The target is the glycine cleavage system H protein from Ceratobasidiaceae, a lipoyl-bearing carrier that shuttles intermediates during the breakdown of glycine.

Target sequence: MFRSLYSSVRVASPLLRTHVSPRSALFARTIVTKRYTKEHEWISYDSETKLGTISITDYAQRQLGDVVFVELHPKGTKVEAGDSIGAVESVKAASDIYAPVTGTIKELNSTLEGKPSLLNSSPETDGWLCKIELSDPSQIEGLLKEDEYTKFCENETSS

Starting design, a 70-residue minibinder: QSLEEFLRDSMAEAMEVYEWVAAAHLENSARSVERAGGLTEETLEDILWKLEMIGEIVVETVFLSNYRQQ

Predicted structure:
Amino acid sequence: MFRSLYSSVRVASPLLRTHVSPRSALFARTIVTKRYTKEHEWISYDSETKLGTISITDYAQRQLGDVVFVELHPKGTKVEAGDSIGAVESVKAASDIYAPVTGTIKELNSTLEGKPSLLNSSPETDGWLCKIELSDPSQIEGLLKEDEYTKFCENETSS
Amino acid sequence: QSLEEFLRDSMAEAMEVYEWVAAAHLENSARSVERAGGLTEETLEDILWKLEMIGEIVVETVFLSNYRQQ
């Protein structure tokens, strides 16, 4: 089957084909919807709780270099899509973080206060920035899917 | 590079990075204090704790990065 989509990338995985690895399947079963922005943020949206978990992408942390500080608006802040919600600062650059969706910040990742390098080592997992409770979940459908984001990044580096 | 040169150059770089990162934190903190109606002892302690954390992380990050690139 669908493995034909992946036949151009051949990985004869050792064991089985890592494309069938249990971790990939488990991750897919727990993630409800993951989307991306052109400002290099991701959001993982859980439709049961209406919470979106947000951070920068792996592409973004590679461009930033070693992150030394993260500062976000506090819990309870109401934001609209496109509003700045804070900044990530590295040894060589700063990047503003923009809300991908409209809602209210419900949680901040307090681990980042003492270990901002988590954004470098685990940007799309343990390095989450905040959770926003969405007031308009339909906004998720306007964001980039993973393949669209990957293509966007490829076009950005080739220019 | 001699050890003395490495330490001096890395500290100079760390001080430059610290200066602008700490300034950004203080500027953002000033806006937060104004919105909250003033500075409290708890808020001041948090600001100072973050300045210490920024300093420790910047120094460590710059020194280790420079060491690994020798």

The site on the target combines nonpolar and acidic side chains. Strands carry V68, F69, E71, A87, E89, S90 and A94, loops supply D66, V91 and A93, and a helical stretch adds E113, G114 and P116. The binder meets this surface with two helices.

Nothing here is measured at the bench: both the structures and the changes in binding come from computer prediction. Each step makes one substitution in the binder and is compared with the reference, the best design up to that point.

## Step 1: I54W

Binder I54, in helix 2, rests against target F69. What happens when it becomes tryptophan?

Result: The substitution is predicted to be severely damaging, and the starting design remains the reference. The variant cannot be placed reliably on the target, so its contacts are unknown. The indole ring may be too bulky for the space beside F69.

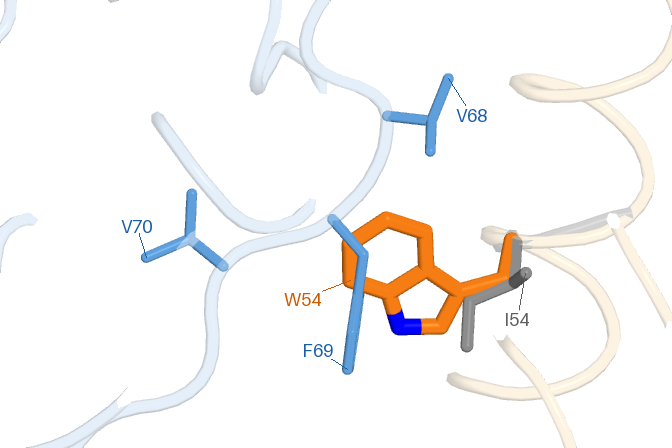
I54W overlaid on the reference pose, with the old side chain in gray, the new one in orange and target V68, F69 and V70 in blue. Each close-up shows one of several predicted models, with close polar atoms joined by dashes; the text goes by what most predictions agree on, which may be fewer bonds.

## Step 2: I57M

In helix 2, binder I57 lies against target V68 and P116. How does methionine fare in its place?

Result: The modelled interaction gets weaker, and I57 stays. No dependable bound arrangement emerges. Methionine is also nonpolar, so the loss may come from trading a compact, branched side chain for a long, flexible one.

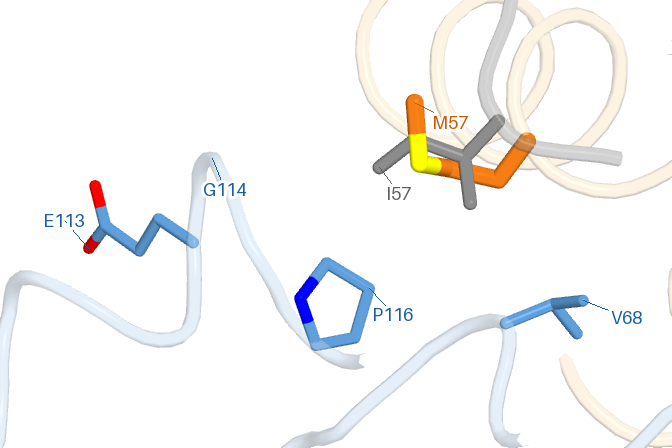
I57M beside target V68, E113, G114 and P116.

## Step 3: N28K

Binder N28, in helix 1, touches target E71 and hydrogen-bonds to it. What does lysine do here?

Result: It is predicted to diminish binding and is not kept. The binder's placement becomes uncertain. A positive charge near E71 is apparently not enough, perhaps because lysine's amine does not reproduce the hydrogen-bond geometry of the amide.

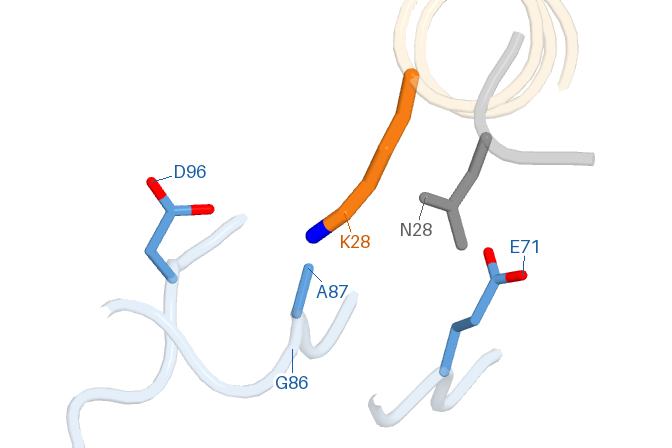
N28K with target E71, G86, A87 and D96.

## Step 4: M15R

Binder M15 sits in helix 1 and has no consistent contact with the target. Does arginine change anything?

Result: The substitution is predicted to be tolerated, with no clear gain, so the reference keeps M15. Arginine finds no lasting partner on the target either, which probably explains why so different a side chain matters so little.

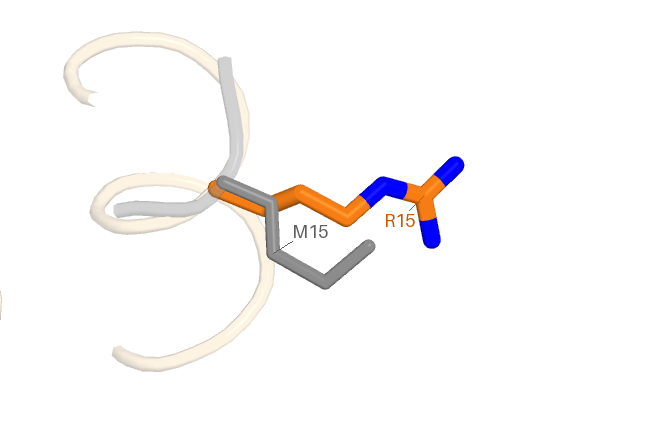
M15R, with no target residue near enough to be drawn.

## Step 5: H25Y

From helix 1, binder H25 leans on target F69 and hydrogen-bonds to target E71. How does tyrosine compare?

Result: The modelled interaction stays about as strong, and H25 is retained. Tyrosine still meets F69 but lacks the bond to E71. This suggests that a ring against F69 is the main need here, or that the larger ring offsets the lost bond.

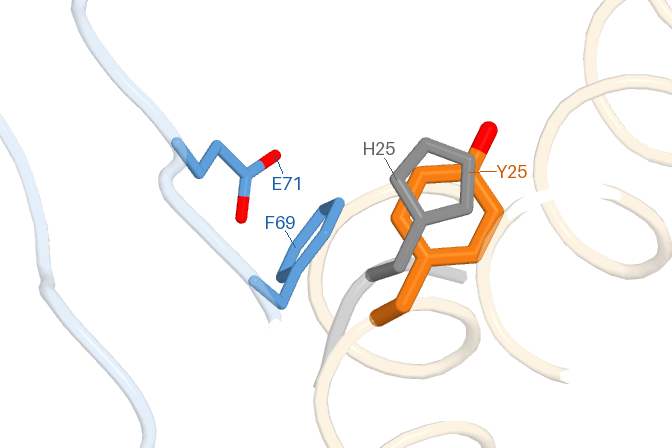
H25Y next to target F69 and E71.

## Step 6: I54M

What if binder I54, the helix 2 neighbour of target F69, becomes methionine?

Result: The change is predicted to destabilize the complex, though less than tryptophan, and is dropped. There is no trustworthy pose to inspect. Since methionine is close to isoleucine in volume, shape seems to count here as well as size.

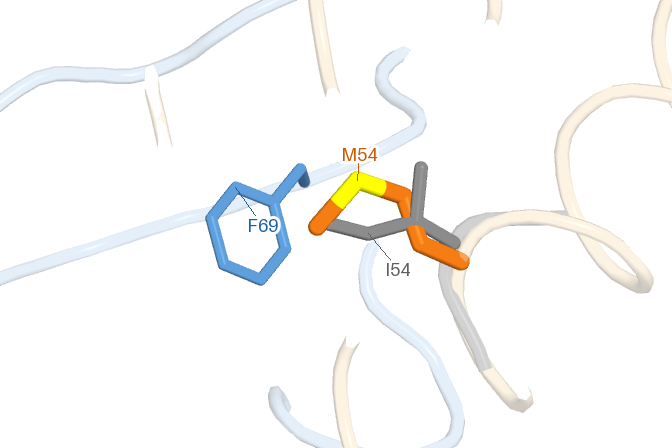
I54M superimposed on the reference pose beside target F69.

## Step 7: T61M

Binder T61, late in helix 2, contacts target D66, V68 and V91. What is the effect of methionine?

Result: It is predicted to diminish binding sharply, so T61 stays. The prediction does not settle on a bound structure. Threonine offers both a hydroxyl and a methyl group, which may suit this partly acidic, partly nonpolar patch better than a long nonpolar chain.

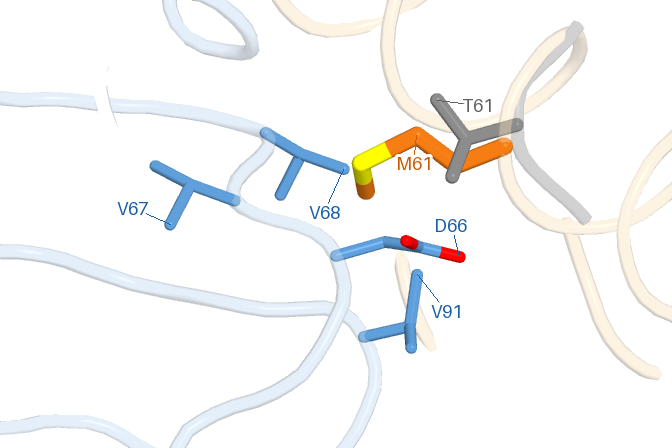
T61M laid over the reference pose, with target D66, V67, V68 and V91.

## Step 8: V21K

Binder V21, in helix 1, sits against the ring of target F69. What follows when lysine replaces it?

Result: The modelled interaction gets much weaker, and the reference is unchanged. The variant's position on the target is unresolved. Lysine probably brings too much length, along with a charge that is costly to bury, into a close nonpolar contact.

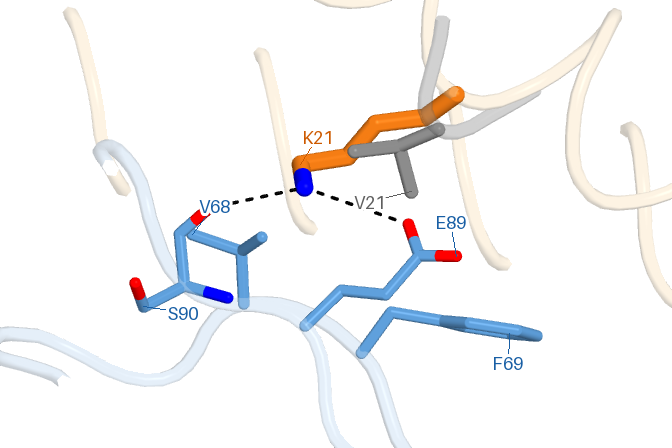
V21K among target V68, F69, E89 and S90.

## Step 9: T61V

Valine swaps the hydroxyl of binder T61 for a methyl group. How does that play out where threonine meets target D66, V68 and V91?

Result: The substitution is predicted to be damaging, though less so than methionine, and is set aside. Its contacts cannot be read with confidence. Because valine nearly matches threonine in shape, the hydroxyl appears to contribute.

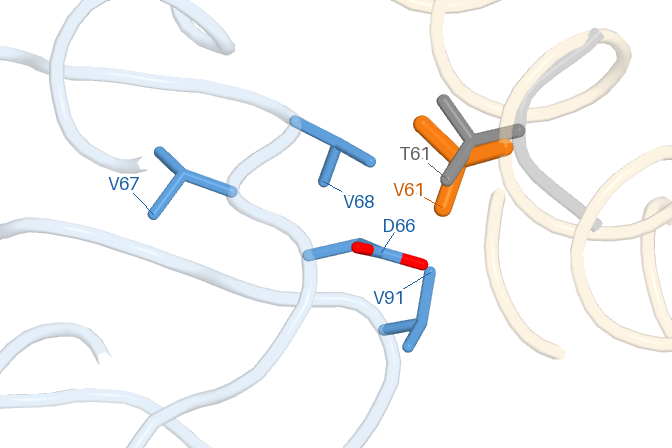
T61V placed on the reference pose near target D66, V67, V68 and V91.

## Step 10: T61S

Serine keeps the hydroxyl of binder T61 and omits its methyl group. What does that mean for the contact with target D66, V68 and V91?

Result: Serine is predicted to destabilize the complex greatly, and threonine is kept. No credible docking is found. Taken with valine, this suggests that both groups matter and that losing the branched shape costs more.

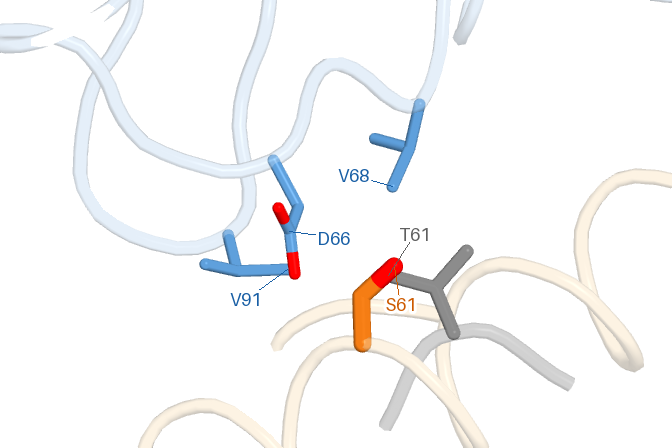
T61S with target D66, V68 and V91.

## Step 11: V21I

Isoleucine is one carbon larger than binder V21, which touches target F69. How does the interface respond to the exchange?

Result: It is predicted to be highly damaging, so V21 remains. The binding mode is left undetermined. With lysine and isoleucine both faring badly, a tight limit on size is a plausible common cause.

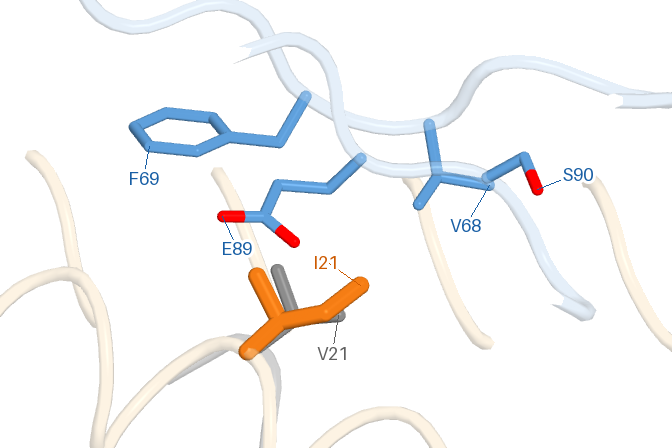
V21I alongside target V68, F69, E89 and S90.

## Step 12: A24I

Binder A24, in helix 1, only grazes target E89. What comes of putting isoleucine there?

Result: The modelled interaction gets weaker, and alanine stays. The pose is too uncertain to show new contacts. A larger nonpolar group may crowd E89 or screen its charge from water.

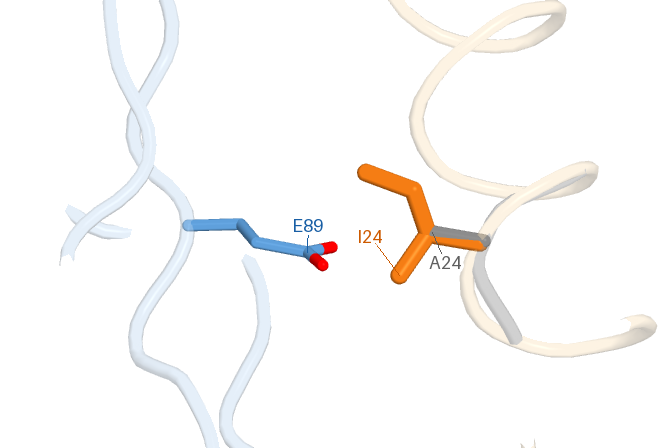
A24I overlaid on the reference pose next to target E89.

## Step 13: N28R

What happens when binder N28, which touches and hydrogen-bonds to target E71, becomes arginine?

Result: Arginine is predicted to boost binding, and this variant becomes the reference. R28 forms salt bridges with target E71 and E89 and rests on target A87. Its long reach and broad guanidinium group probably let it span the glutamates in a way that lysine cannot.

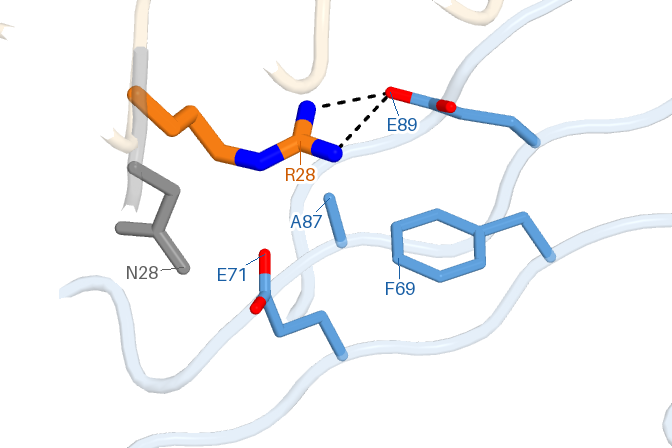
N28R with target F69, E71, A87 and E89.

## Step 14: W49R

In the current reference, binder W49 in helix 2 makes only glancing contact with target E113. How does arginine fare there?

Result: The substitution is predicted to stabilize the complex and joins N28R in the reference. R49 makes a salt bridge with E113. The gain likely comes from replacing a little-used aromatic ring with a charge that complements the nearby acid.

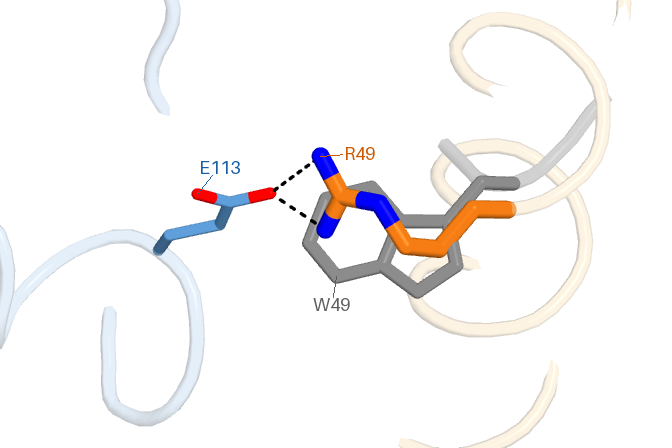
W49R beside target E113.

## Step 15: I54T

Binder I54 lies against target F69. What does threonine, also branched but smaller and polar, do in its place?

Result: It is predicted to diminish binding greatly and is not carried forward. The variant has no well-defined position on the target. Together with tryptophan and methionine, it implies that this spot needs isoleucine's combination of size, shape and nonpolar surface.

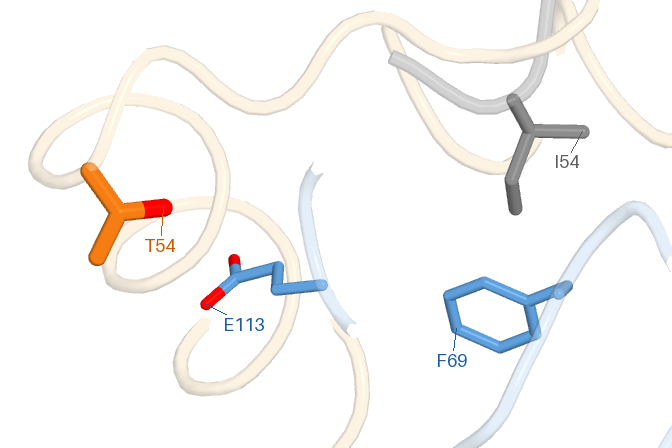
I54T superimposed on the reference pose, with target F69 and E113.

## Step 16: W20R

Binder W20, in helix 1, now lies across target E89, S90, A93 and A94. What is the effect of exchanging it for arginine?

Result: The modelled interaction gets much stronger, and W20R enters the reference alongside N28R and W49R. R20 forms a salt bridge with E89 and hydrogen-bonds to the backbone of target S90 and V91. An acid flanked by accessible backbone seems better served by a charged hydrogen-bond donor than by a broad ring.

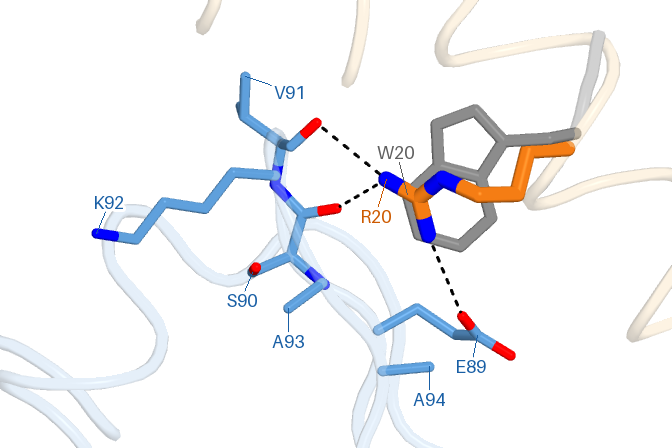
W20R with target E89, S90, V91, K92, A93 and A94.

## Step 17: I57V

Binder I57 contacts target V68 and P116. What if it is shortened to valine?

Result: Valine is predicted to be tolerated, about level with the reference, which keeps I57. It still reaches both V68 and P116. Given the outcome for methionine, branching near the backbone may matter more here than length.

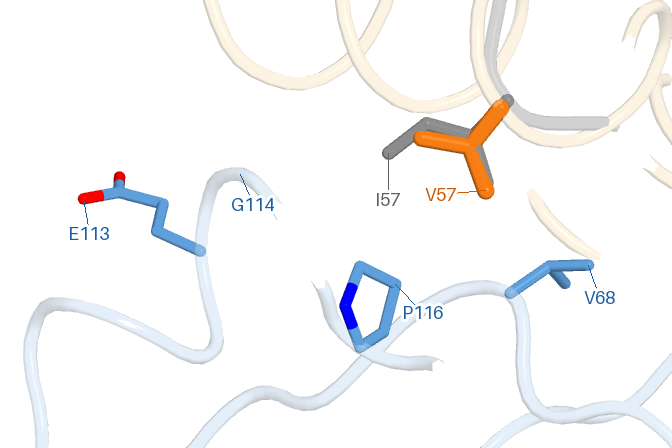
I57V near target V68, E113, G114 and P116.

## Step 18: T61Y

In this reference, binder T61 touches target D66 and V68. How does tyrosine do at this position?

Result: It is predicted to destabilize the complex, so T61 stays. Y61 hydrogen-bonds to D66 and lies against target D66 and V91, but no longer meets V68. Elsewhere, binder V17 loses its contact with V91, and binder D46 comes close to the like-charged target E113. The ring may shift the binder enough to outweigh the new bond.

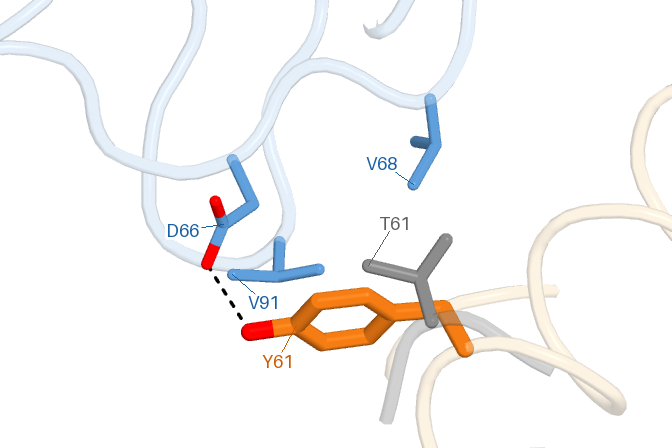
T61Y among target D66, V68 and V91.

## Step 19: V58W

Binder V58, in helix 2, rests on target V68. What happens with tryptophan instead?

Result: The substitution is predicted to be very damaging, and valine is retained. No reliable structure of the complex emerges. The large ring probably lacks room where helix 2 meets the target strand.

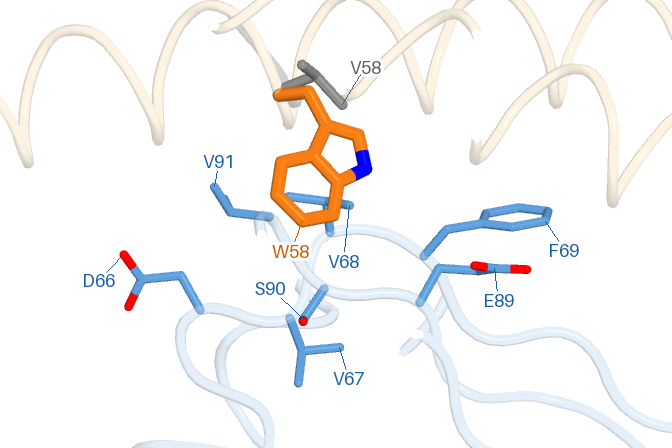
V58W laid over the reference pose, with target residues including D66, V68, F69 and V91.

## The resulting design

The best design of the series carries W20R, N28R and W49R. Its modelled interaction is much stronger than that of the starting design, and its interface is predicted with confidence.

Final sequence: QSLEEFLRDSMAEAMEVYERVAAAHLERSARSVERAGGLTEETLEDILRKLEMIGEIVVETVFLSNYRQQ

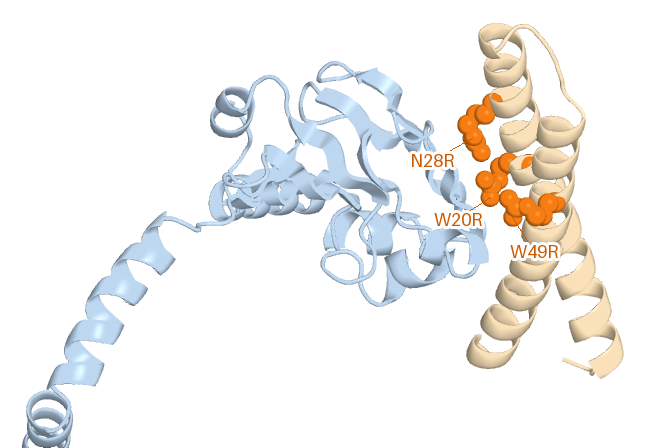
The whole final complex, with the target in pale blue, the binder in pale orange and the side chains from W20R, N28R and W49R as orange spheres.

## What does this target want from a binder?

The predictions favor a closely fitted nonpolar centre. Binder V21 and I54 meet target F69, while binder I57 and V58 meet target V68, and all are compact, branched side chains. Position 57 also accepts valine, and position 25 can present either histidine or tyrosine to F69. Threonine is preferred at binder position 61, beside target D66 and V68, over every alternative tried. Binder V17 and V62 cover target V91, although neither is varied here.

Around that centre, the predictions favor arginine facing the target's glutamates: binder R20 with E89 and the adjoining backbone, R28 with E71 and E89, and R49 with E113. The unchanged binder K50 also pairs with target E71 in the final model. Placement and geometry appear to matter more than added charge, since arginine at binder position 15 makes no clear difference and lysine at 28 is unfavorable.

The changes to avoid in the binder, according to the predictions, are extra bulk at 21, 24, 54 or 58, flexible methionine at 54, 57 or 61, and a charged or polar side chain at 21 or 54, against target F69.